Researcher: The target is the anti-sigma factor antagonist from an Acidobacteriota bacterium.

Target sequence: MEVIKEKRTDLTFLYLKGRLDAENAKSLEENLLKLIDEGARQMIVDCSKIDFINNAGLRVLLSVAKRLTKLDGRLALHSPSPIAKQIFDSSGFGMVARIYDTREEAAANVAHSGLLSSADNLQKILKNDN

Starting nanobody, numbered sequentially along the chain: QVQLVESGGGLVQAGGSLRLSCAASRSVSSLYLMGWYRQAPGKQRELVADITGAGSTEYADSVKGRFTIARDNAKNTAYLQMNSLKPEDTAVYYCNAMIFEGGLEELWGQGTQVTVSS

A model of the two together, with the target as the first chain:
Amino acid sequence: MEVIKEKRTDLTFLYLKGRLDAENAKSLEENLLKLIDEGARQMIVDCSKIDFINNAGLRVLLSVAKRLTKLDGRLALHSPSPIAKQIFDSSGFGMVARIYDTREEAAANVAHSGLLSSADNLQKILKNDN
Amino acid sequence: QVQLVESGGGLVQAGGSLRLSCAASRSVSSLYLMGWYRQAPGKQRELVADITGAGSTEYADSVKGRFTIARDNAKNTAYLQMNSLKPEDTAVYYCNAMIFEGGLEELWGQGTQVTVSS
């Protein structure tokens, strides 16, 4: 399992390659939690080279998503390999992390979430200013 | 607030069988993982088996071929069938679940003692 990190502005880009299984789950979790401890909040994960994911791998991703949500951050995934897509779809993982087709879509949606949230709130206020 | 309700532990002779049950107290929006961990006296808690919402199973090497985990979705229940029990299987068994119910939650059961006599 390889983790490659790139930080641009307030976004943290990650690249996972190979297997997410019991042999690497603890190391992967420690690496991701360390990034969060160092201030990562908007984490975008490239899933295109994931060859295999089992329950241990799923648990790590769920734990990271839970931690980020509690810190008002976000986990986003993009470009899932066929096996990763099957697991994310069957588990309903999209309820805790948005899954995008491309890196560009993920980056754009994560960067705009704050702006869209503010615009949505303003629209609700204007609609309800009876 | 979802709770996990465990049952099925007890005392059994080596070579025997037990079946553990773990039920969520009500339906949840999503059930990502459900399974068992165990902790023997003086040892760290370890994963025994778990199962995803889609039915994918995983087992610790020490129990493969002897233990089987299964789900009954209609009852929101997971079962751990433990066959060919050995004294080293003696531990408190804790049910664990990762669920979504208004947010992502990790739940633990109260623990069920399993004792295997030689």
């Amino acid at each position: 399992m390889e983790v490659i990190k790139e930080k641009r502005t307030d976004l943290t880009f990650l690249y996972l390659k190979g297997r997410l299984d019991a042999e690497n789950a603890k190391s992967l979790e420690e690496n991701l939690l360390k990034l969060i401890d160092e201030g990562a909040r908007q984490m975008i994960v490239d899933c295109s080279k994931i060859d295999f994911i089992n329950n241990a791998g799923l648990r790590v991703l769920l734990s990271v998503a839970k931690r980020l949500t509690k810190l008002d951050g976000r986990l986003a995934l993009h470009s899932p390999s066929p096996i990763a897509k099957q697991i994310f779809d069957s588990s309903g993982f999209g309820m805790v992390a948005r899954i995008y087709d491309t890196r560009e879509e993920a980056a754009a949606n994560v960067a705009h979430s704050g702006l869209l949230s503010s615009a949505d709130n303003l629209q609700k206020i204007l609609k309800n200013d009876n | 607030q979802v709770q996990l309700v465990e049952s099925g532990g007890g005392l059994v002779q080596a070579g025997g069988s037990l079946r553990l049950s773990c039920a969520a107290s009500r339906s949840v929006s999503s059930l990502y993982l459900m399974g068992w961990y165990r902790q023997a006296p003086g040892k760290q808690r370890e994963l025994v088996a778990d199962i995803t919402g889609a039915g994918s199973t995983e087992y610790a090497d020490s129990v493969k071929g002897r233990f089987t985990i299964a789900r009954d979705n209609a009852k929101n229940t997971a079962y751990l069938q433990m066959n060919s029990l050995k004294p080293e299987d003696t531990a408190v068994y804790y049910c664990n679940a990762m669920i979504f119910e208004g947010g992502l939650e990790e739940l633990w059961g109260q623990g069920t003692q399993v004792t295997v006599s030689s």

Modeller: Every structure and binding outcome here comes from computation rather than experiment.

Researcher: Consider F to L at position 100 of the binder. Does it raise, lower or preserve binding?

Modeller: It lowers predicted binding sharply. F100, in CDR3, rests against the target's M95 and V96, and the mutant has no reliable pose. Leucine may be too small to cover that hydrophobic patch. The starting design remains the running best.

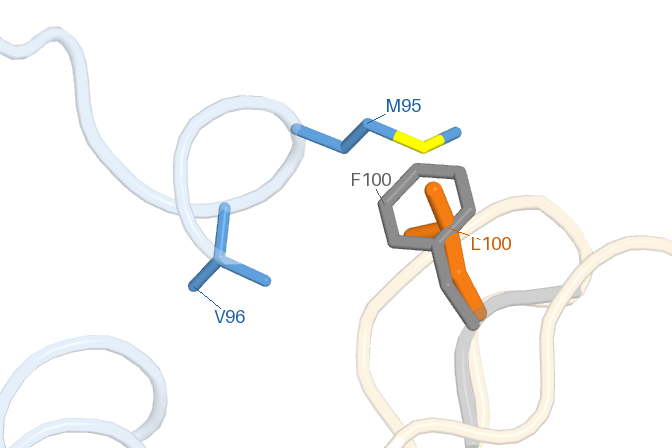
F to L at position 100 near target M95 and V96, with the old side chain gray, the new one orange and target residues blue. The close-ups each come from a single predicted structure, whose polar contacts are dashed; the text counts only contacts that most of the models share.

Researcher: What happens when the binder carries E to V at position 106?

Modeller: Binding probably deteriorates a great deal, so glutamate stays. E106, in CDR3, forms a salt bridge with the target's R59, which valine cannot do. That loss may contribute, but the mutant cannot be placed with confidence, leaving the cause uncertain.

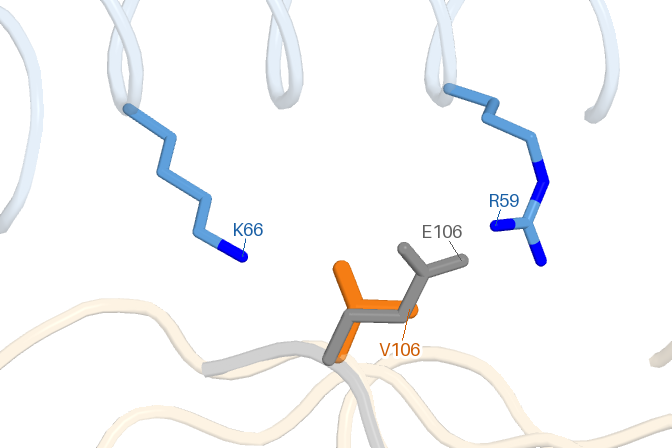
E to V at position 106, overlaid on the earlier pose, with target R59 and K66.

Researcher: What is the expected outcome of T to H at position 52, relative to the running best?

Modeller: Likely much impaired, and the mutation is dropped. T52, in CDR2, only grazes the target's N55 and L58, and the mutant finds no convincing placement. A bulky ring may fit poorly here, though such light contacts explain little.

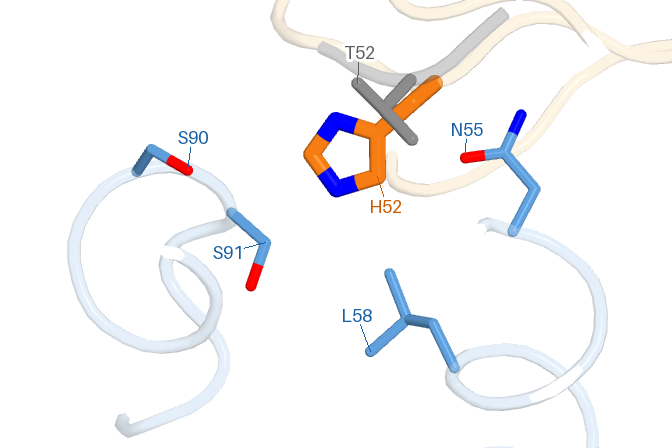
T to H at position 52, with target N55, L58, S90 and S91.

Researcher: Summarise the binding consequence of D to F at position 50.

Modeller: Greatly reduced binding is predicted. D50, in CDR2, lies against the target's N55 and hydrogen-bonds to it, while the mutant has no dependable pose. Phenylalanine adds bulk and cannot make that bond, which probably suits this polar spot badly. Aspartate stays.

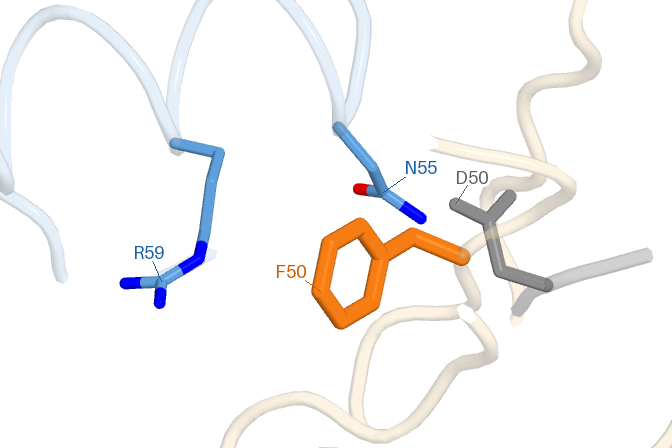
D to F at position 50, with target N55 and R59.

Researcher: Could L to R at position 33 cost the binder some of its grip?

Modeller: Yes, the modelled grip loosens severely, so leucine stays. L33, in CDR1, sits against the target's N55 and R59. With arginine, no clear binding arrangement emerges, perhaps because a long, positive side chain is unwelcome beside the positive R59.

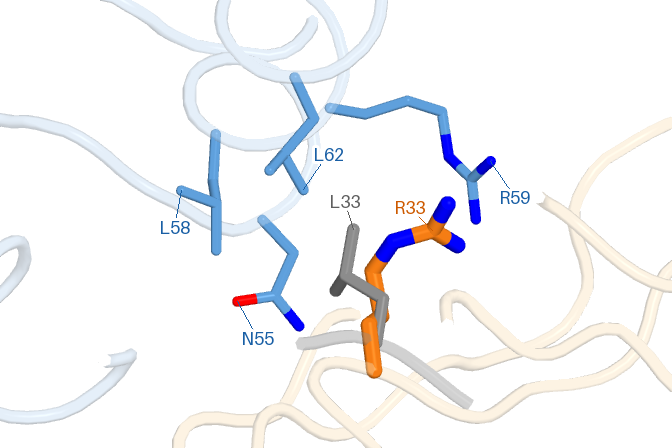
L to R at position 33, overlaid on the earlier pose, with target N55, L58, R59 and L62.

Researcher: With L to Q at position 33, does the binder hold on as well as before?

Modeller: No, it is predicted to hold on far less well, and leucine again stays. Its packing against target N55 and R59 gives way to an uncertain pose. Glutamine is neutral, so charge cannot be the whole story; the site seems to prefer a compact hydrophobic side chain.

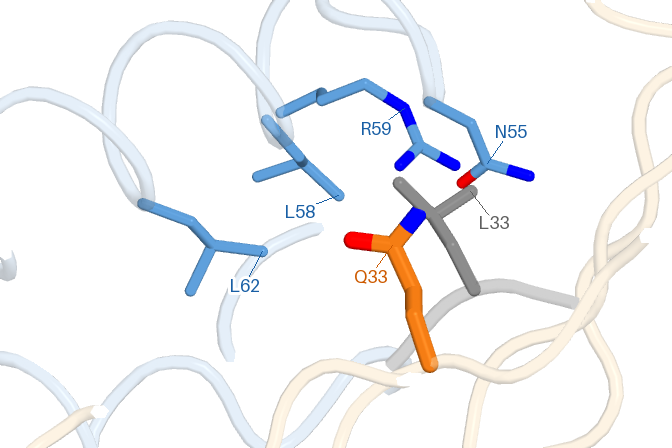
L to Q at position 33, with target N55, L58, R59 and L62.

Researcher: Consider T to D at position 52. Does binding rise, fall or stay level?

Modeller: It falls steeply in the prediction, so threonine is retained. T52 brushes the target's N55 and L58, and the aspartate mutant has no settled pose. Since histidine also fares badly, threonine's small, neutral, branched shape may be what matters, possibly for the loop itself.

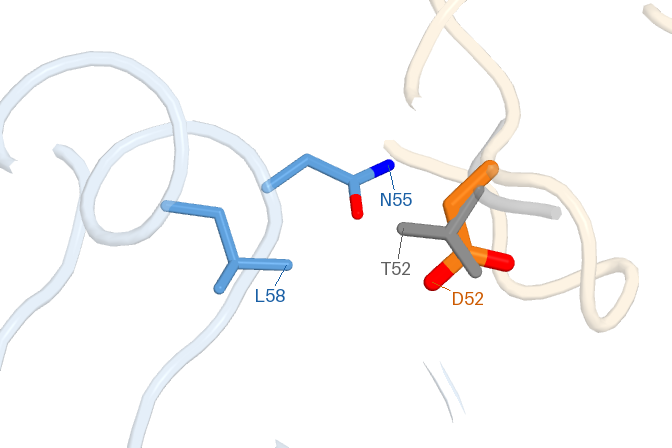
T to D at position 52, with target N55 and L58.

Researcher: What happens with I to N at position 51?

Modeller: Binding probably deteriorates badly, and isoleucine stays. I51, in CDR2, hardly meets the target's N55, so its contacts do not explain why the mutant lacks a reliable pose. Isoleucine here commonly faces a nanobody's core, where a polar replacement could unsettle the loop.

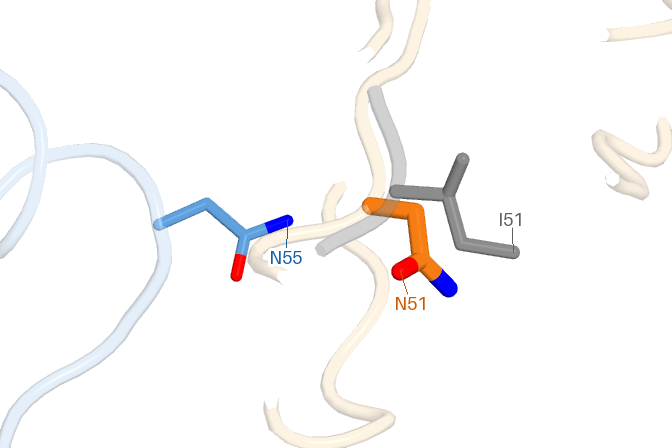
I to N at position 51, overlaid on the earlier pose, with target N55.

Researcher: Report the expected outcome of L to Y at position 33.

Modeller: Likely impaired relative to the running best, though less severely than with arginine or glutamine. Leucine fits against target N55 and R59, whereas this mutant's placement is doubtful. Tyrosine may preserve some hydrophobic character while being too large. The starting design still leads.

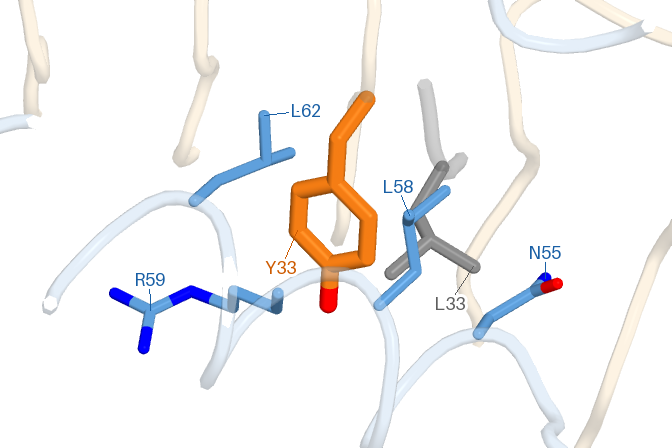
L to Y at position 33, with target N55, L58, R59 and L62.

Researcher: Summarise the consequence of S to K at position 56.

Modeller: Enhanced binding is predicted, making this the running best. Both residues at this CDR2 position hydrogen-bond to the target's N55 through their backbone, so the bond survives the swap. Elsewhere, the binder's E58 loses its hydrogen bond to target N54. These contacts do not account for the gain.

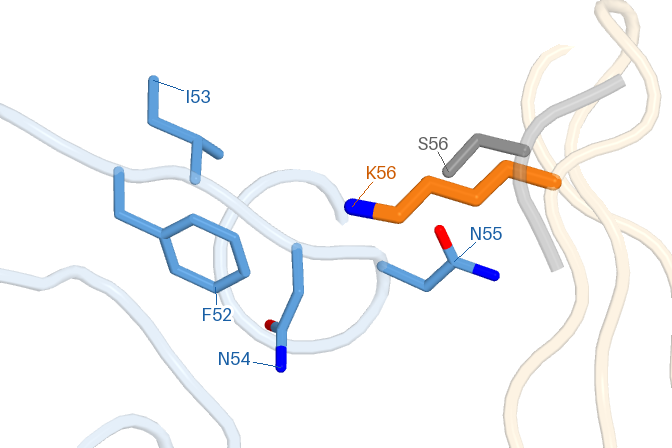
S to K at position 56, with target F52, I53, N54 and N55.

Researcher: With K56 in place, could F to L at position 100 change the binder's grip?

Modeller: Yes, the predicted grip again loosens greatly, so phenylalanine stays. In the running best, F100 leans on the target's M95, and with leucine the pose becomes unreliable. The repeat suggests that this patch needs the ring's broad surface.

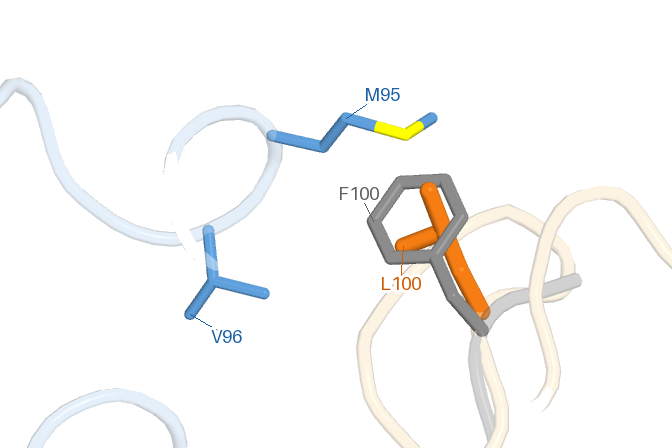
F to L at position 100, with target M95 and V96.

Researcher: Does the mutant with N to L at position 96 hold on as well as before?

Modeller: No, it is expected to hold on much less well and is set aside. The binder's N96, in CDR3, hydrogen-bonds to target R59 in the starting design but only skims it in the running best. The mutant has no trustworthy pose. A polar neighbour may suit that arginine better than leucine does.

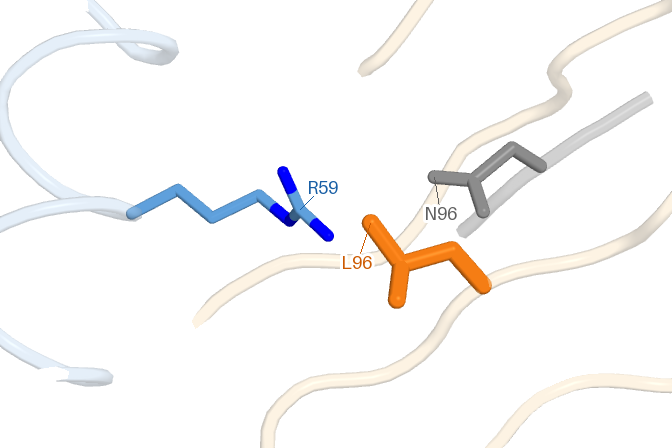
N to L at binder position 96, with target R59.

Researcher: Consider M to W at position 98. Does it raise, lower or preserve binding?

Modeller: It raises predicted binding, and W98 joins K56 in the running best. In CDR3, methionine contacts the target's L62, while tryptophan spreads across L62, S63 and K66. Wider coverage of that helix plausibly explains the gain, which comes even though the binder's E106 loses its salt bridge to target R59.

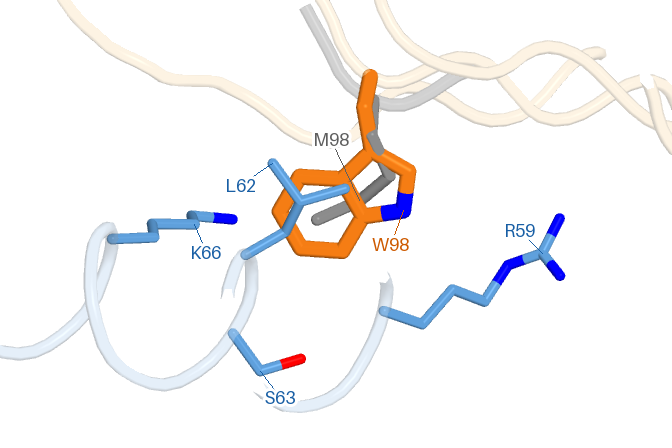
M to W at position 98, with the old binder overlaid on the new pose, beside target R59, L62, S63 and K66.

Researcher: What happens when this design carries E to V at position 106?

Modeller: Binding probably deteriorates sharply, so E106 stays. Glutamate and valine each make only glancing contact with the target's K66, which leaves the drop unexplained. The salt bridge is already absent, so it cannot be the sole reason glutamate is favored.

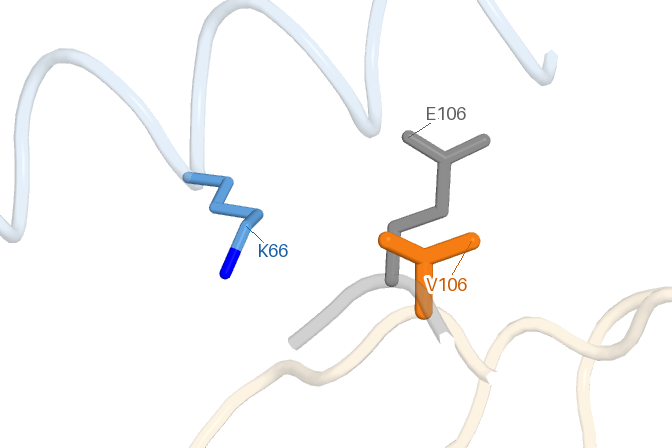
E to V at position 106, with target K66.

Researcher: Report the expected outcome of Y to K at position 32.

Modeller: Likely far weaker than the running best, which is unchanged. Y32, in CDR1, now nestles against the target's M95 and V96, and the lysine mutant cannot be positioned reliably. A flexible, charged chain is presumably a poor substitute for a ring on this hydrophobic surface.

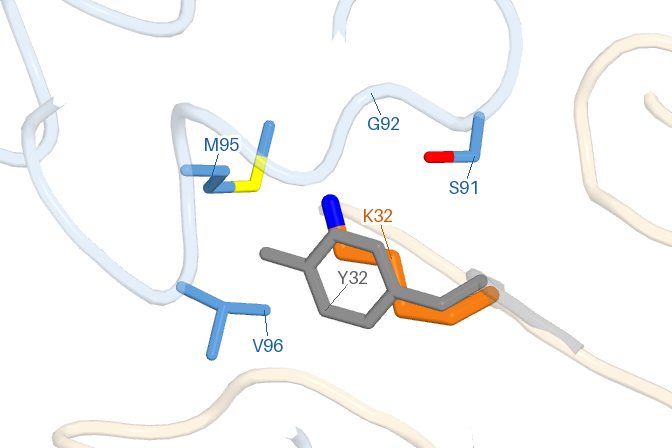
Y to K at position 32, overlaid on the earlier pose, with target S91, G92, M95 and V96.

Researcher: Summarise the consequence of S to R at position 29 together with S to F at position 30.

Modeller: Predicted binding is enhanced, and both CDR1 mutations enter the running best. S29 has no consistent target contact, and S30 scarcely reaches the target's M95. Afterwards, R29 lies against M95, and F30 covers target S91, G92 and M95. The larger side chains seem to extend the interface, but neither can be credited alone.

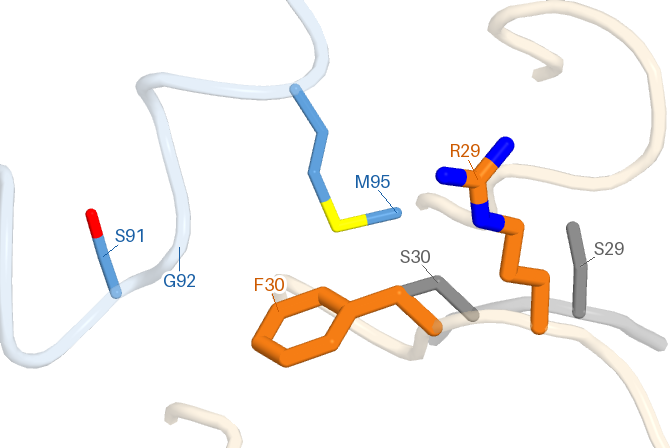
S to R at position 29 and S to F at position 30, with target S91, G92 and M95.

Researcher: Could R to S at position 29, together with L to Y at position 33, alter the grip?

Modeller: Yes, the computed grip loosens greatly, so R29 and L33 stay. Serine gives up the contact with target M95. Leucine touches target N55, L58 and R59, but tyrosine keeps only R59. The binder's D50 also loses a salt bridge to R59, while its N96 gains a hydrogen bond there. Tyrosine's earlier result suggests it contributes, but the two effects cannot be separated.

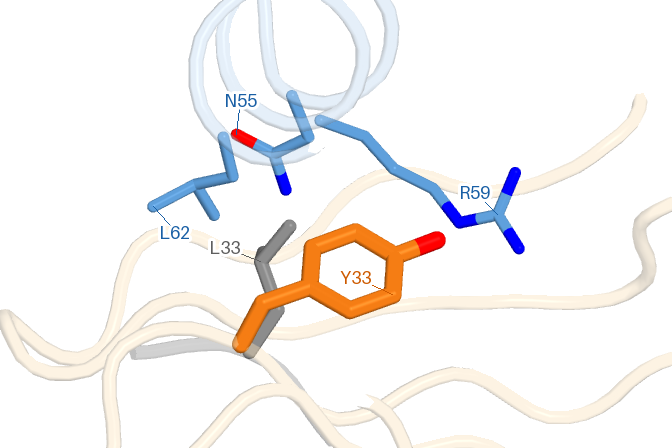
L to Y at position 33, with the old binder overlaid on the new pose, beside target N55, R59 and L62.

Researcher: With Y to F at position 32, does the binder hold on as well as before?

Modeller: Yes, and even better in the prediction, so F32 is carried forward. Both rings press against the target's L62 and V96, so the contacts show no clear cause. Removing the hydroxyl may suit these nonpolar surroundings, consistent with lysine's poor showing.

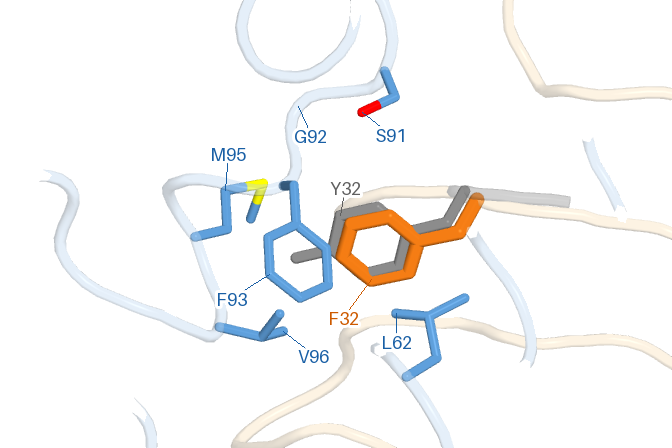
Y to F at position 32, with target L62, S91, G92, F93, M95 and V96.

Researcher: Which design is best overall?

Modeller: The one carrying R29, F30, F32, K56 and W98. Its predicted binding is far better than the starting design's, and its interface is modelled with confidence.

Final sequence: QVQLVESGGGLVQAGGSLRLSCAASRSVRFLFLMGWYRQAPGKQRELVADITGAGKTEYADSVKGRFTIARDNAKNTAYLQMNSLKPEDTAVYYCNAWIFEGGLEELWGQGTQVTVSS

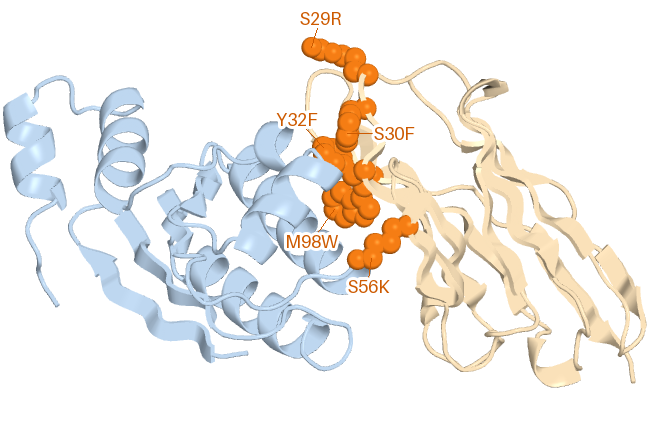
The whole final complex, with the target pale blue, the binder pale orange and side chains that differ from the start as orange spheres.

Researcher: What does this target want from a binder?

Modeller: The predictions favor broad hydrophobic side chains over the target's L62, M95 and V96 and their neighbours. The binder supplies rings at F30, F32, W98 and F100, although F30's gain is seen only alongside R29. Its L104 adds packing against target L62, A65, K66 and V96.

Around the target's N55 and R59, they favor a compact leucine at binder position 33 among polar partners. The binder's D50 hydrogen-bonds to N55 and forms a salt bridge with R59, its framework Y37 hydrogen-bonds to R59, and its L47 rests against that arginine. Binder E58 and the backbone of K56 also hydrogen-bond to N55.

They disfavor polar or bulky replacements for the binder's L33, lysine at 32, leucine at 100, and hydrophobic swaps at D50, N96 or E106. They also favor keeping I51 and T52, which shows that a residue with little target contact is not necessarily free to change.